# Substitutions in a nanobody directed at ribosomal protein L29

The target was the 50S ribosomal protein L29 from Bacillus: MDEKTKELMKERINELKSELKQSVEEKEVVQSFINKQEGSIPTVVNDTLRRQIRKLTSNIKSIEASLKHYE

The starting binder was a nanobody of 126 residues: QVQLQESGGGLVQAGGSLTLSCAVSGLISSISFVGWFRQAPGKEREFVAAIYLIIDATYYTDSVKGRFTISRDNAKNTVFLQMNSLKPEDTAVYYCAAKLRSSLLSFRSPSGYAYWGQGTQVTVSS

Co-folded model of the target and the binder:
Amino acid sequence: MDEKTKELMKERINELKSELKQSVEEKEVVQSFINKQEGSIPTVVNDTLRRQIRKLTSNIKSIEASLKHYE
Amino acid sequence: QVQLQESGGGLVQAGGSLTLSCAVSGLISSISFVGWFRQAPGKEREFVAAIYLIIDATYYTDSVKGRFTISRDNAKNTVFLQMNSLKPEDTAVYYCAAKLRSSLLSFRSPSGYAYWGQGTQVTVSS
């Protein structure tokens, strides 16, 4: 594998790591908000936030799998 | 399947420093985070810091930011908590814990962690 290809792979890995870190942080923000409300938010809002949690979780797993391919 | 053992606790003067170690053994590939929690007498166990093992990203509770640093060794078997500028309110039993990759719970919640060390006492005198 030539040096240019190695450099592009390293850049892609760093992009995935940055995206993963941001997704983990976003998920924690949403989870913290839900926990603070303790059942005081409307059902439609609660359902929307929980769908966002599921989307973020799926994205995190996808990024983790992508990173495993470079190991 | 994961074992954790803390060390490095003790008595220190306010403003001083301590380094805690957490030796991690067993099926390390099954864990996503190693976290440090602390429990003062009469209080609930609270989040201090965590490291996300896949990318070595670090997270801290607000009261320790700038004073505490979580890190891990090159062999990836030991997680450290460097505690600087210690205050009497940092006095607690400190626990390291491991969060399974399969856990969907918050890395900031004790309930998200499946494996726990025995704890090490940190006492900060004024």
């Amino acid at each position: 594998m030539d040096e240019k290809t190695k450099e592009l792979m390293k850049e892609r890995i760093n992009e995935l790591k940055s995206e993963l870190k941001q997704s983990v942080e976003e998920k924690e923000v949403v989870q913290s908000f839900i926990n603070k409300q303790e059942g005081s938010i409307p059902t439609v809002v609660n359902d929307t936030l929980r769908r966002q949690i599921r989307k973020l979780t799926s994205n995190i797993k996808s990024i983790e799998a992508s990173l495993k391919h470079y190991e | 399947q994961v074992q954790l053992q803390e060390s490095g606790g003790g008595l220190v003067q306010a403003g001083g420093s301590l380094t805690l170690s957490c030796a991690v053994s067993g099926l390390i590939s099954s864990i996503s985070f190693v976290g440090w929690f602390r429990q003062a007498p009469g209080k609930e166990r609270e989040f201090v810091a965590a490291i996300y093992l896949i990318i070595d990203a670090t997270y801290y509770t607000d009261s320790v930011k700038g004073r505490f640093t979580i890190s891990r060794d090159n062999a990836k078997n030991t997680v450290f908590l460097q505690m600087n500028s210690l205050k009497p309110e940092d006095t607690a039993v400190y626990y390291c814990a491991a969060k399974l990759r399969s856990s969907l719970l918050s890395f900031r919640s004790p309930s998200g962690y499946a494996y726990w060390g025995q704890g090490t006492q940190v006492t900060v005198s004024s």

The site lay on two helical stretches of the target, where the nonpolar L20 and V24 sat among the charged K17, K21, E25, E28 and E64. The binder approached it with two of its complementarity-determining regions (CDRs), using Y52, I54, I55, A57 and Y59 from CDR2, and S106 and F107 from CDR3. Numbering is sequential along each chain and follows no antibody scheme.

Every structure, and every verdict on whether binding rose, fell or held, was computed rather than measured. Each mutant was made from the best design so far, the incumbent, and its substitutions were carried forward only if it outperformed that design.

1. K99D reversed the charge of a CDR3 residue that had no lasting contact with the target. The substitution was expected to leave binding much as it was, and the starting design remained the incumbent. D99 was equally disengaged, which probably explained the tolerance. Elsewhere, binder L104 settled against target T57, with no evident benefit.

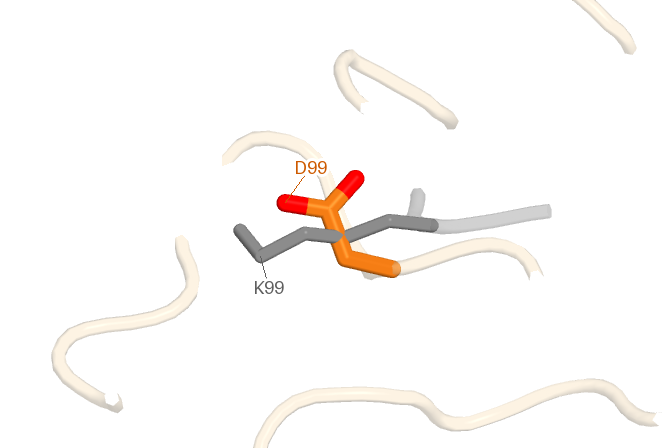
K99D, with no target residue near enough to draw; close-ups show the old side chain in gray, the new one in orange and target residues in blue. Throughout, dashed lines are the polar contacts of just the one model drawn; the text counts only contacts that most of the models share.

2. Y59H put a smaller, more polar ring in place of the CDR2 tyrosine that rested against target E25. This was expected to hurt. The mutant could not be placed reliably on the target, so its contacts were unknown, but histidine may have covered the glutamate's aliphatic stem less well.

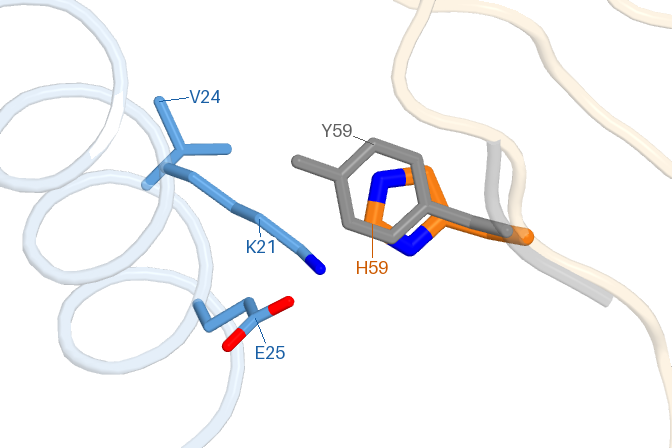
Y59H beside target K21, V24 and E25.

3. Y59N and F107V removed two aromatic rings, the first lying on target E25 and the second on target V24 and E28. The F107 backbone also hydrogen-bonded to that E28. Together the substitutions were expected to hurt badly, and no dependable binding geometry emerged. Lost packing surface was a likely cause, although the damage could not be divided between them.

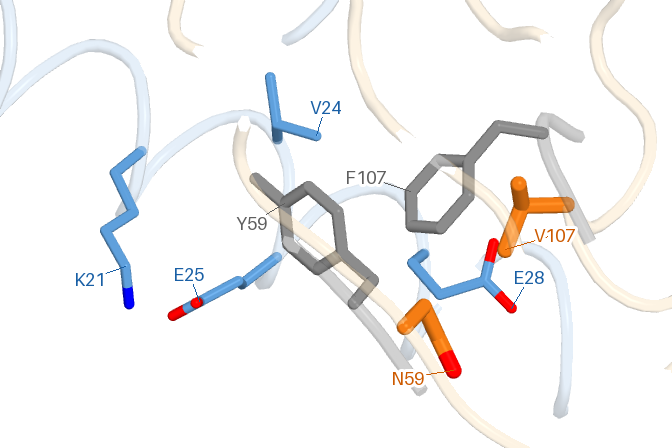
Y59N and F107V with target K21, V24, E25 and E28.

4. In CDR1, F33L exchanged a ring that only grazed target V24 for a branched aliphatic side chain. Binding was expected to suffer. L33 made no persistent contact with the target. So faint a contact hardly explained the loss, and the ring may also have supported the neighboring binder loops.

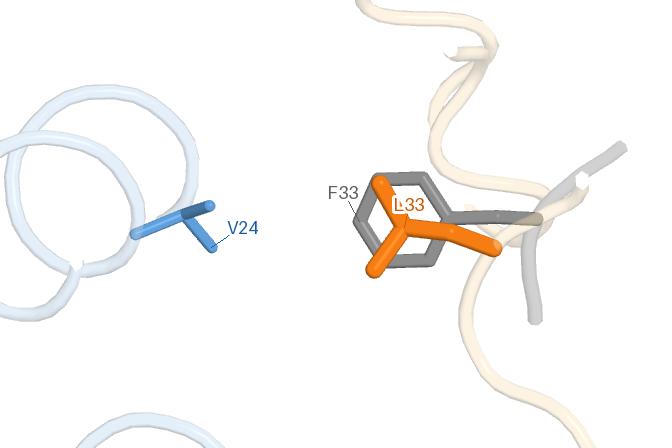
F33L near target V24.

5. R101K kept the positive charge at a CDR3 position that had no stable hold on the target. It was expected neither to help nor to hurt, and was not retained. Lysine found no steady partner either, so the interface presumably saw little difference.

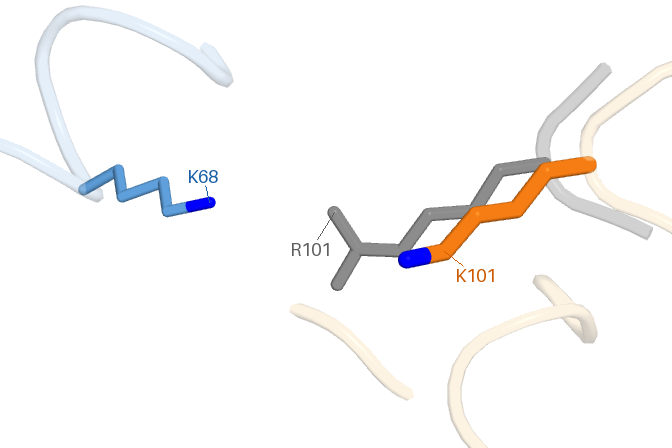
R101K and target K68.

6. Y52L was combined with F107N. Binder Y52 had packed against target L20 and V24 and hydrogen-bonded to E64, while binder F107 had covered target V24 and E28. The pair was expected to hurt, and the nanobody's position became uncertain. Leucine lacked the hydroxyl and asparagine the broad nonpolar face, and either loss could have been responsible.

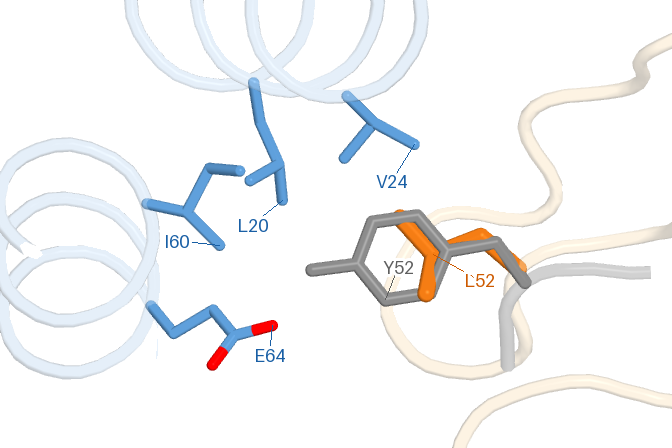
Y52L among target L20, V24, I60 and E64.

7. R101E and L104Q altered two CDR3 residues: the arginine had no regular partner, and the leucine brushed target K27, Q31 and T57. This mutant was expected to hurt binding severely, and it gave no trustworthy model of the complex. The sparse original contacts did not account for so large an effect. Altered loop shape or electrostatics were possible causes.

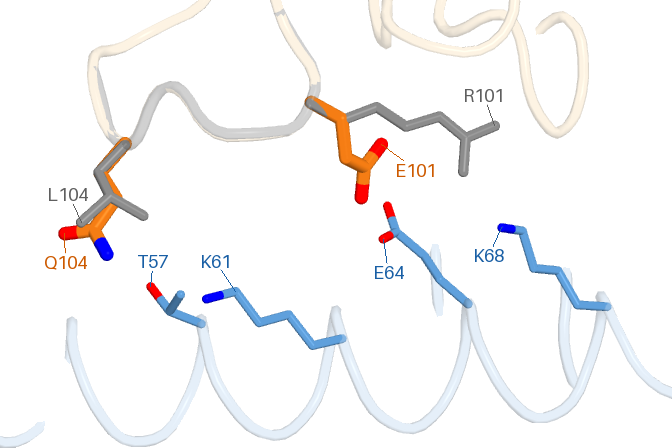
R101E and L104Q, overlaid on the incumbent's pose, with target T57, K61, E64 and K68.

8. I55F enlarged the CDR2 residue nestled against target K17, L20 and K21. The prediction was that it would hurt greatly. No clear placement was found, but a plausible reading was that a rigid ring fitted poorly between the target's leucine and the stems of its lysines, despite being nonpolar.

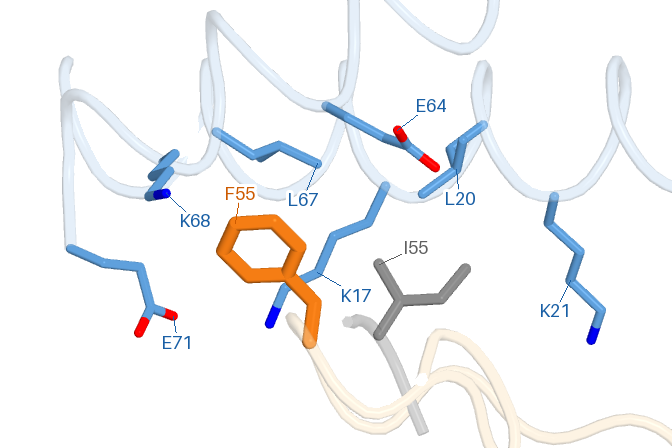
I55F with target K17, L20, K21, E64, L67, K68 and E71.

9. R101E, at the unengaged CDR3 position, was paired with F107R, which replaced the ring on target V24 and E28. The combination was expected to hurt a great deal, and the binding mode was left unresolved. Arginine might in principle have paired with target E28, but any such gain was apparently outweighed by the missing ring, the charge reversal at 101, or both.

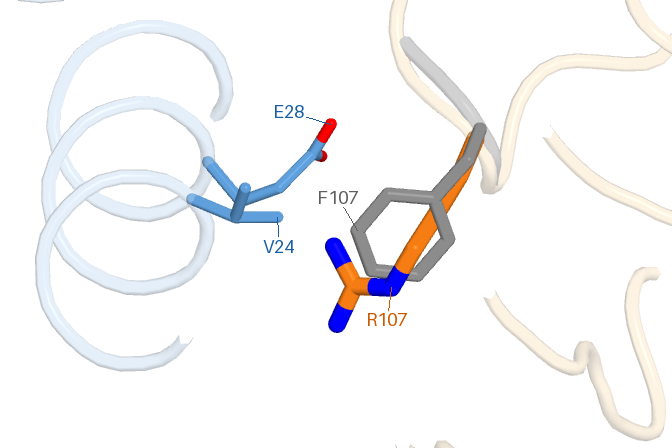
F107R, superimposed on the incumbent's pose, beside target V24 and E28.

10. I55L moved the branch point of the side chain touching target K17, L20 and K21, and Y59I replaced the ring on target E25. These substitutions were expected to hurt markedly. The new contacts could not be established. Both replacements were hydrophobic, which suggested that nonpolar character alone was insufficient at one or both positions.

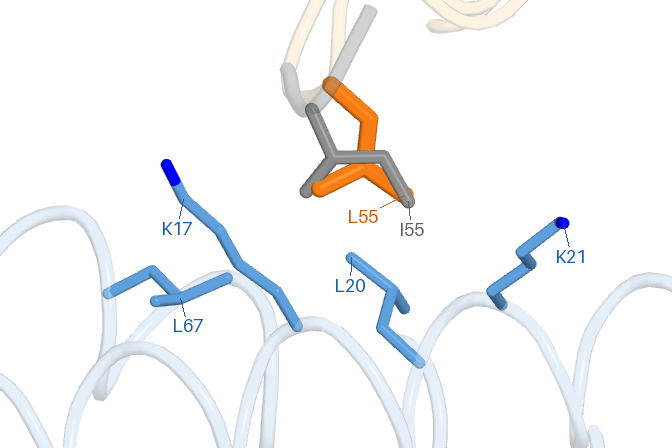
I55L against target K17, L20, K21 and L67.

11. I55V trimmed one carbon from the isoleucine that met target K17, L20 and K21. Small as it was, the change was expected to hurt badly, and no convincing complex resulted. Since both a larger and a smaller nonpolar residue had fared poorly on their own, this position probably depended on a close match of shape.

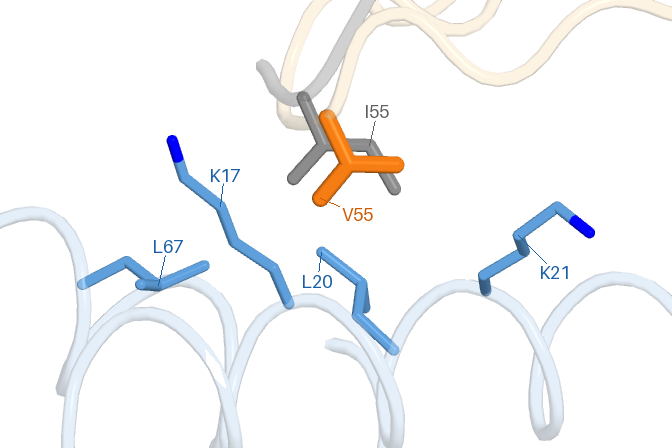
I55V next to target K17, L20, K21 and L67.

12. Y52N substituted a short amide for the tyrosine that spanned target L20, V24 and E64. Binding was expected to suffer heavily, and the model offered no secure orientation. Asparagine could still form hydrogen bonds, but was probably too short to reach the glutamate and too polar to cover the hydrophobic patch.

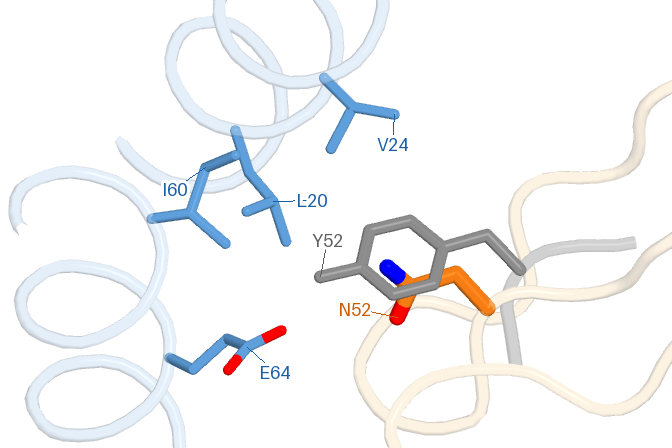
Y52N facing target L20, V24, I60 and E64.

13. I54T and Y59Q introduced polar side chains where CDR2 had leaned on target E64 and E25, respectively. The double substitution was expected to hurt severely, with no interpretable contacts remaining. One inference was that these glutamates served as packing surfaces, so that offering them polar partners did not compensate. Neither change was tested alone.

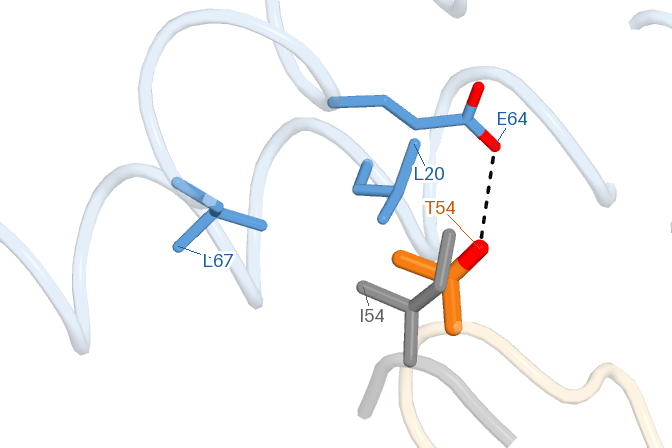
I54T with target L20, E64 and L67.

14. Y52T and Y59S replaced two tyrosines with small hydroxyl-bearing residues. The first had contacted target L20, V24 and E64, and the second target E25. This was expected to hurt greatly, and the arrangement of the two chains was uncertain. Hydroxyl groups seemed a poor substitute for the reach and surface of the rings.

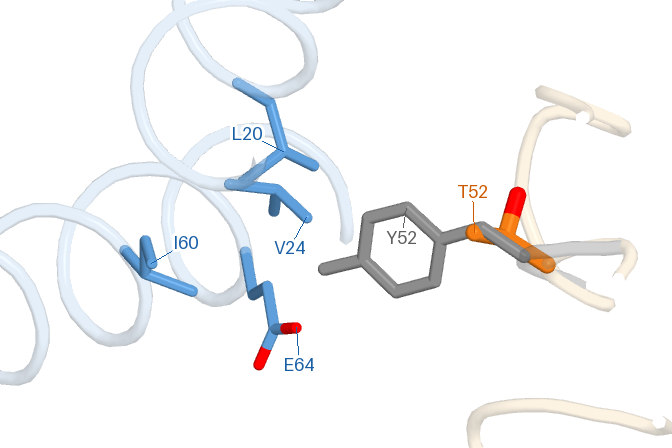
Y52T, laid onto the incumbent's pose, with target L20, V24, I60 and E64.

15. L104Q and F107R made CDR3 more polar, at its glancing contact with target K27, Q31 and T57 and its firmer one with target V24 and E28. The mutant was expected to hurt binding sharply and could not be positioned with confidence. Loss of nonpolar surface was a reasonable explanation, though each substitution had appeared only alongside another.

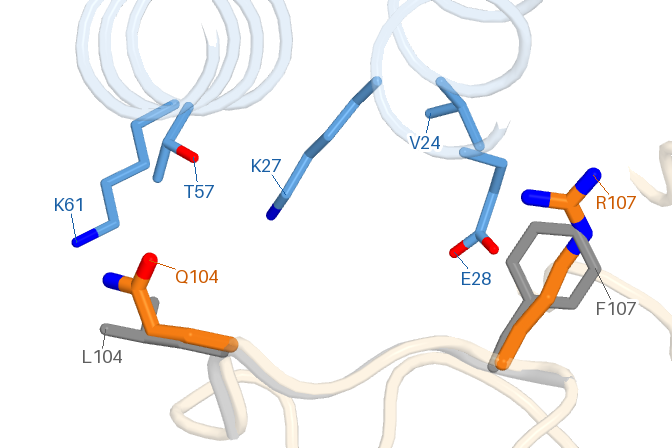
L104Q and F107R, overlaid on the incumbent's pose, with target V24, K27, E28, T57 and K61.

16. F33E placed a carboxylate where the CDR1 ring had lightly touched target V24. It was expected to hurt badly, a larger setback than leucine had produced, and it yielded no reliable interface. That order was consistent with a partly buried position that preferred an aromatic ring and tolerated charge poorly.

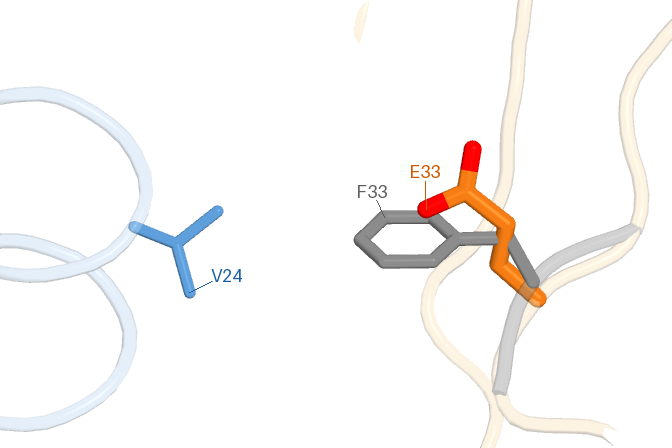
F33E, superimposed on the incumbent's pose, near target V24.

17. I55T put a hydroxyl into the contact with target K17, L20 and K21, while G112A added a methyl group at a CDR3 position with no sustained contact. The pair was expected to hurt, so the starting design was still the incumbent. The complex was poorly defined. Threonine presumably lacked the fit of isoleucine, but the contacts did not explain why the loss was milder than with valine.

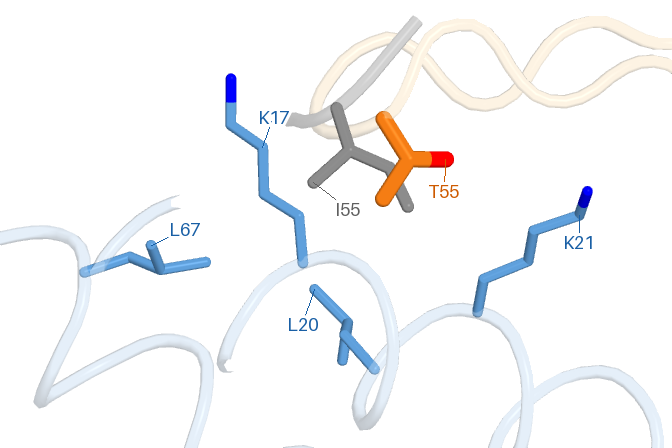
I55T beside target K17, L20, K21 and L67.

18. A57G removed a CDR2 methyl group that rested on target K21, and F107Y added a hydroxyl to the ring on target V24 and E28. The mutant was expected to help, and it became the incumbent with both substitutions. Y107 kept the ring's packing, though not the backbone hydrogen bond to target E28. G57 only skimmed target K21, but the backbone of binder T58 now hydrogen-bonded to that lysine. Binder Y59 bonded to the same lysine's backbone and packed against target V24. Glycine may have let CDR2 settle more closely while tyrosine preserved the aromatic contact, but neither could be credited separately.

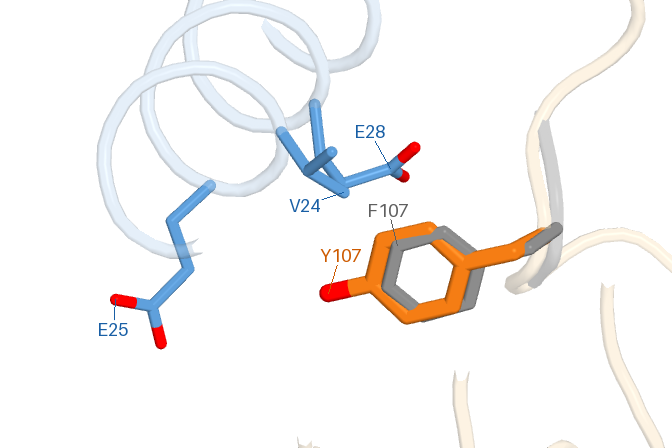
F107Y with target V24, E25 and E28.

19. R101Y replaced an arginine that, in the new incumbent, lay close to the like charge of target K68. The substitution was expected to help and was kept. Y101 packed against target E64 and K68, and the backbone of binder L104 gained a hydrogen bond to target K27. Meanwhile, binder T58 and Y59 lost their hydrogen bonds to target K21, and Y59 its packing there. The gain probably came from exchanging a repulsion for a packing surface. Lysine had preserved the charge and changed little, while glutamate, tried only in pairs, would have offered no ring and might have repelled target E64.

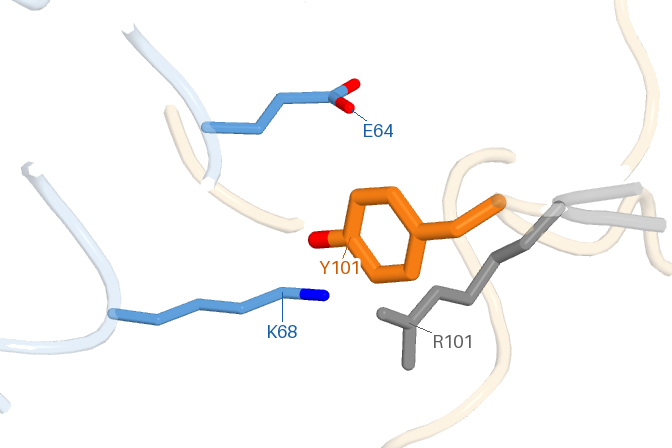
R101Y alongside target E64 and K68.

The best design overall was mutant 19, carrying A57G, R101Y and F107Y: QVQLQESGGGLVQAGGSLTLSCAVSGLISSISFVGWFRQAPGKEREFVAAIYLIIDGTYYTDSVKGRFTISRDNAKNTVFLQMNSLKPEDTAVYYCAAKLYSSLLSYRSPSGYAYWGQGTQVTVSS

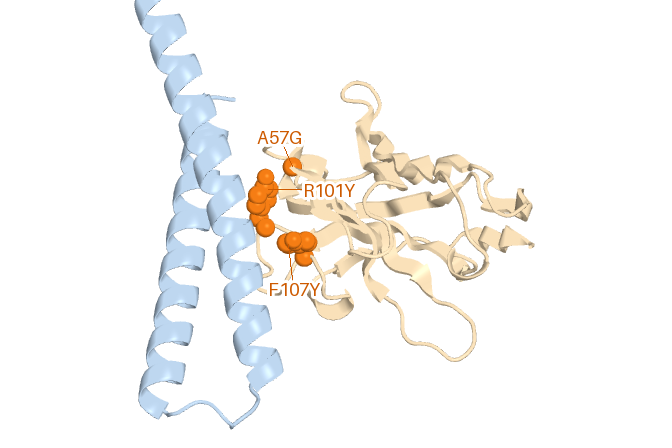
The whole final complex, with the target in pale blue, the binder in pale orange and the side chains that differ from the start as orange spheres.

This design was predicted to bind far better than the starting nanobody, and its interface was modelled with confidence.

In CDR2, the predictions favored keeping four large side chains. Y52 supplied a ring for target L20 and V24 and a hydroxyl for E64. I54 packed against target E64 and L67, I55 against target K17 and K21, and Y59 against target E25. Isoleucine was preferred at 55 even over valine, and tyrosine at 59 even over histidine. In CDR1, F33 was worth retaining despite its slight contact.

In CDR3, they favored an uncharged aromatic residue at 101, against target E64 and K68, and an aromatic ring at 107, against target V24 and E28. The evidence for tyrosine at 107 came only jointly with glycine at binder position 57. Polar contacts completed the final interface: target E28 formed a hydrogen bond with binder S106 and a salt bridge with binder R108, and target K27 bonded to the backbone of binder L104.

The predictions argued against shrinking the interface rings, reshaping I55, or trading nonpolar packing residues for polar or charged ones, and both mutants carrying glutamate at 101 fared badly. For all the charge on this site, they chiefly favored well-fitted aromatic and branched side chains, laid across its small hydrophobic patch and the aliphatic stems of the surrounding lysines and glutamates.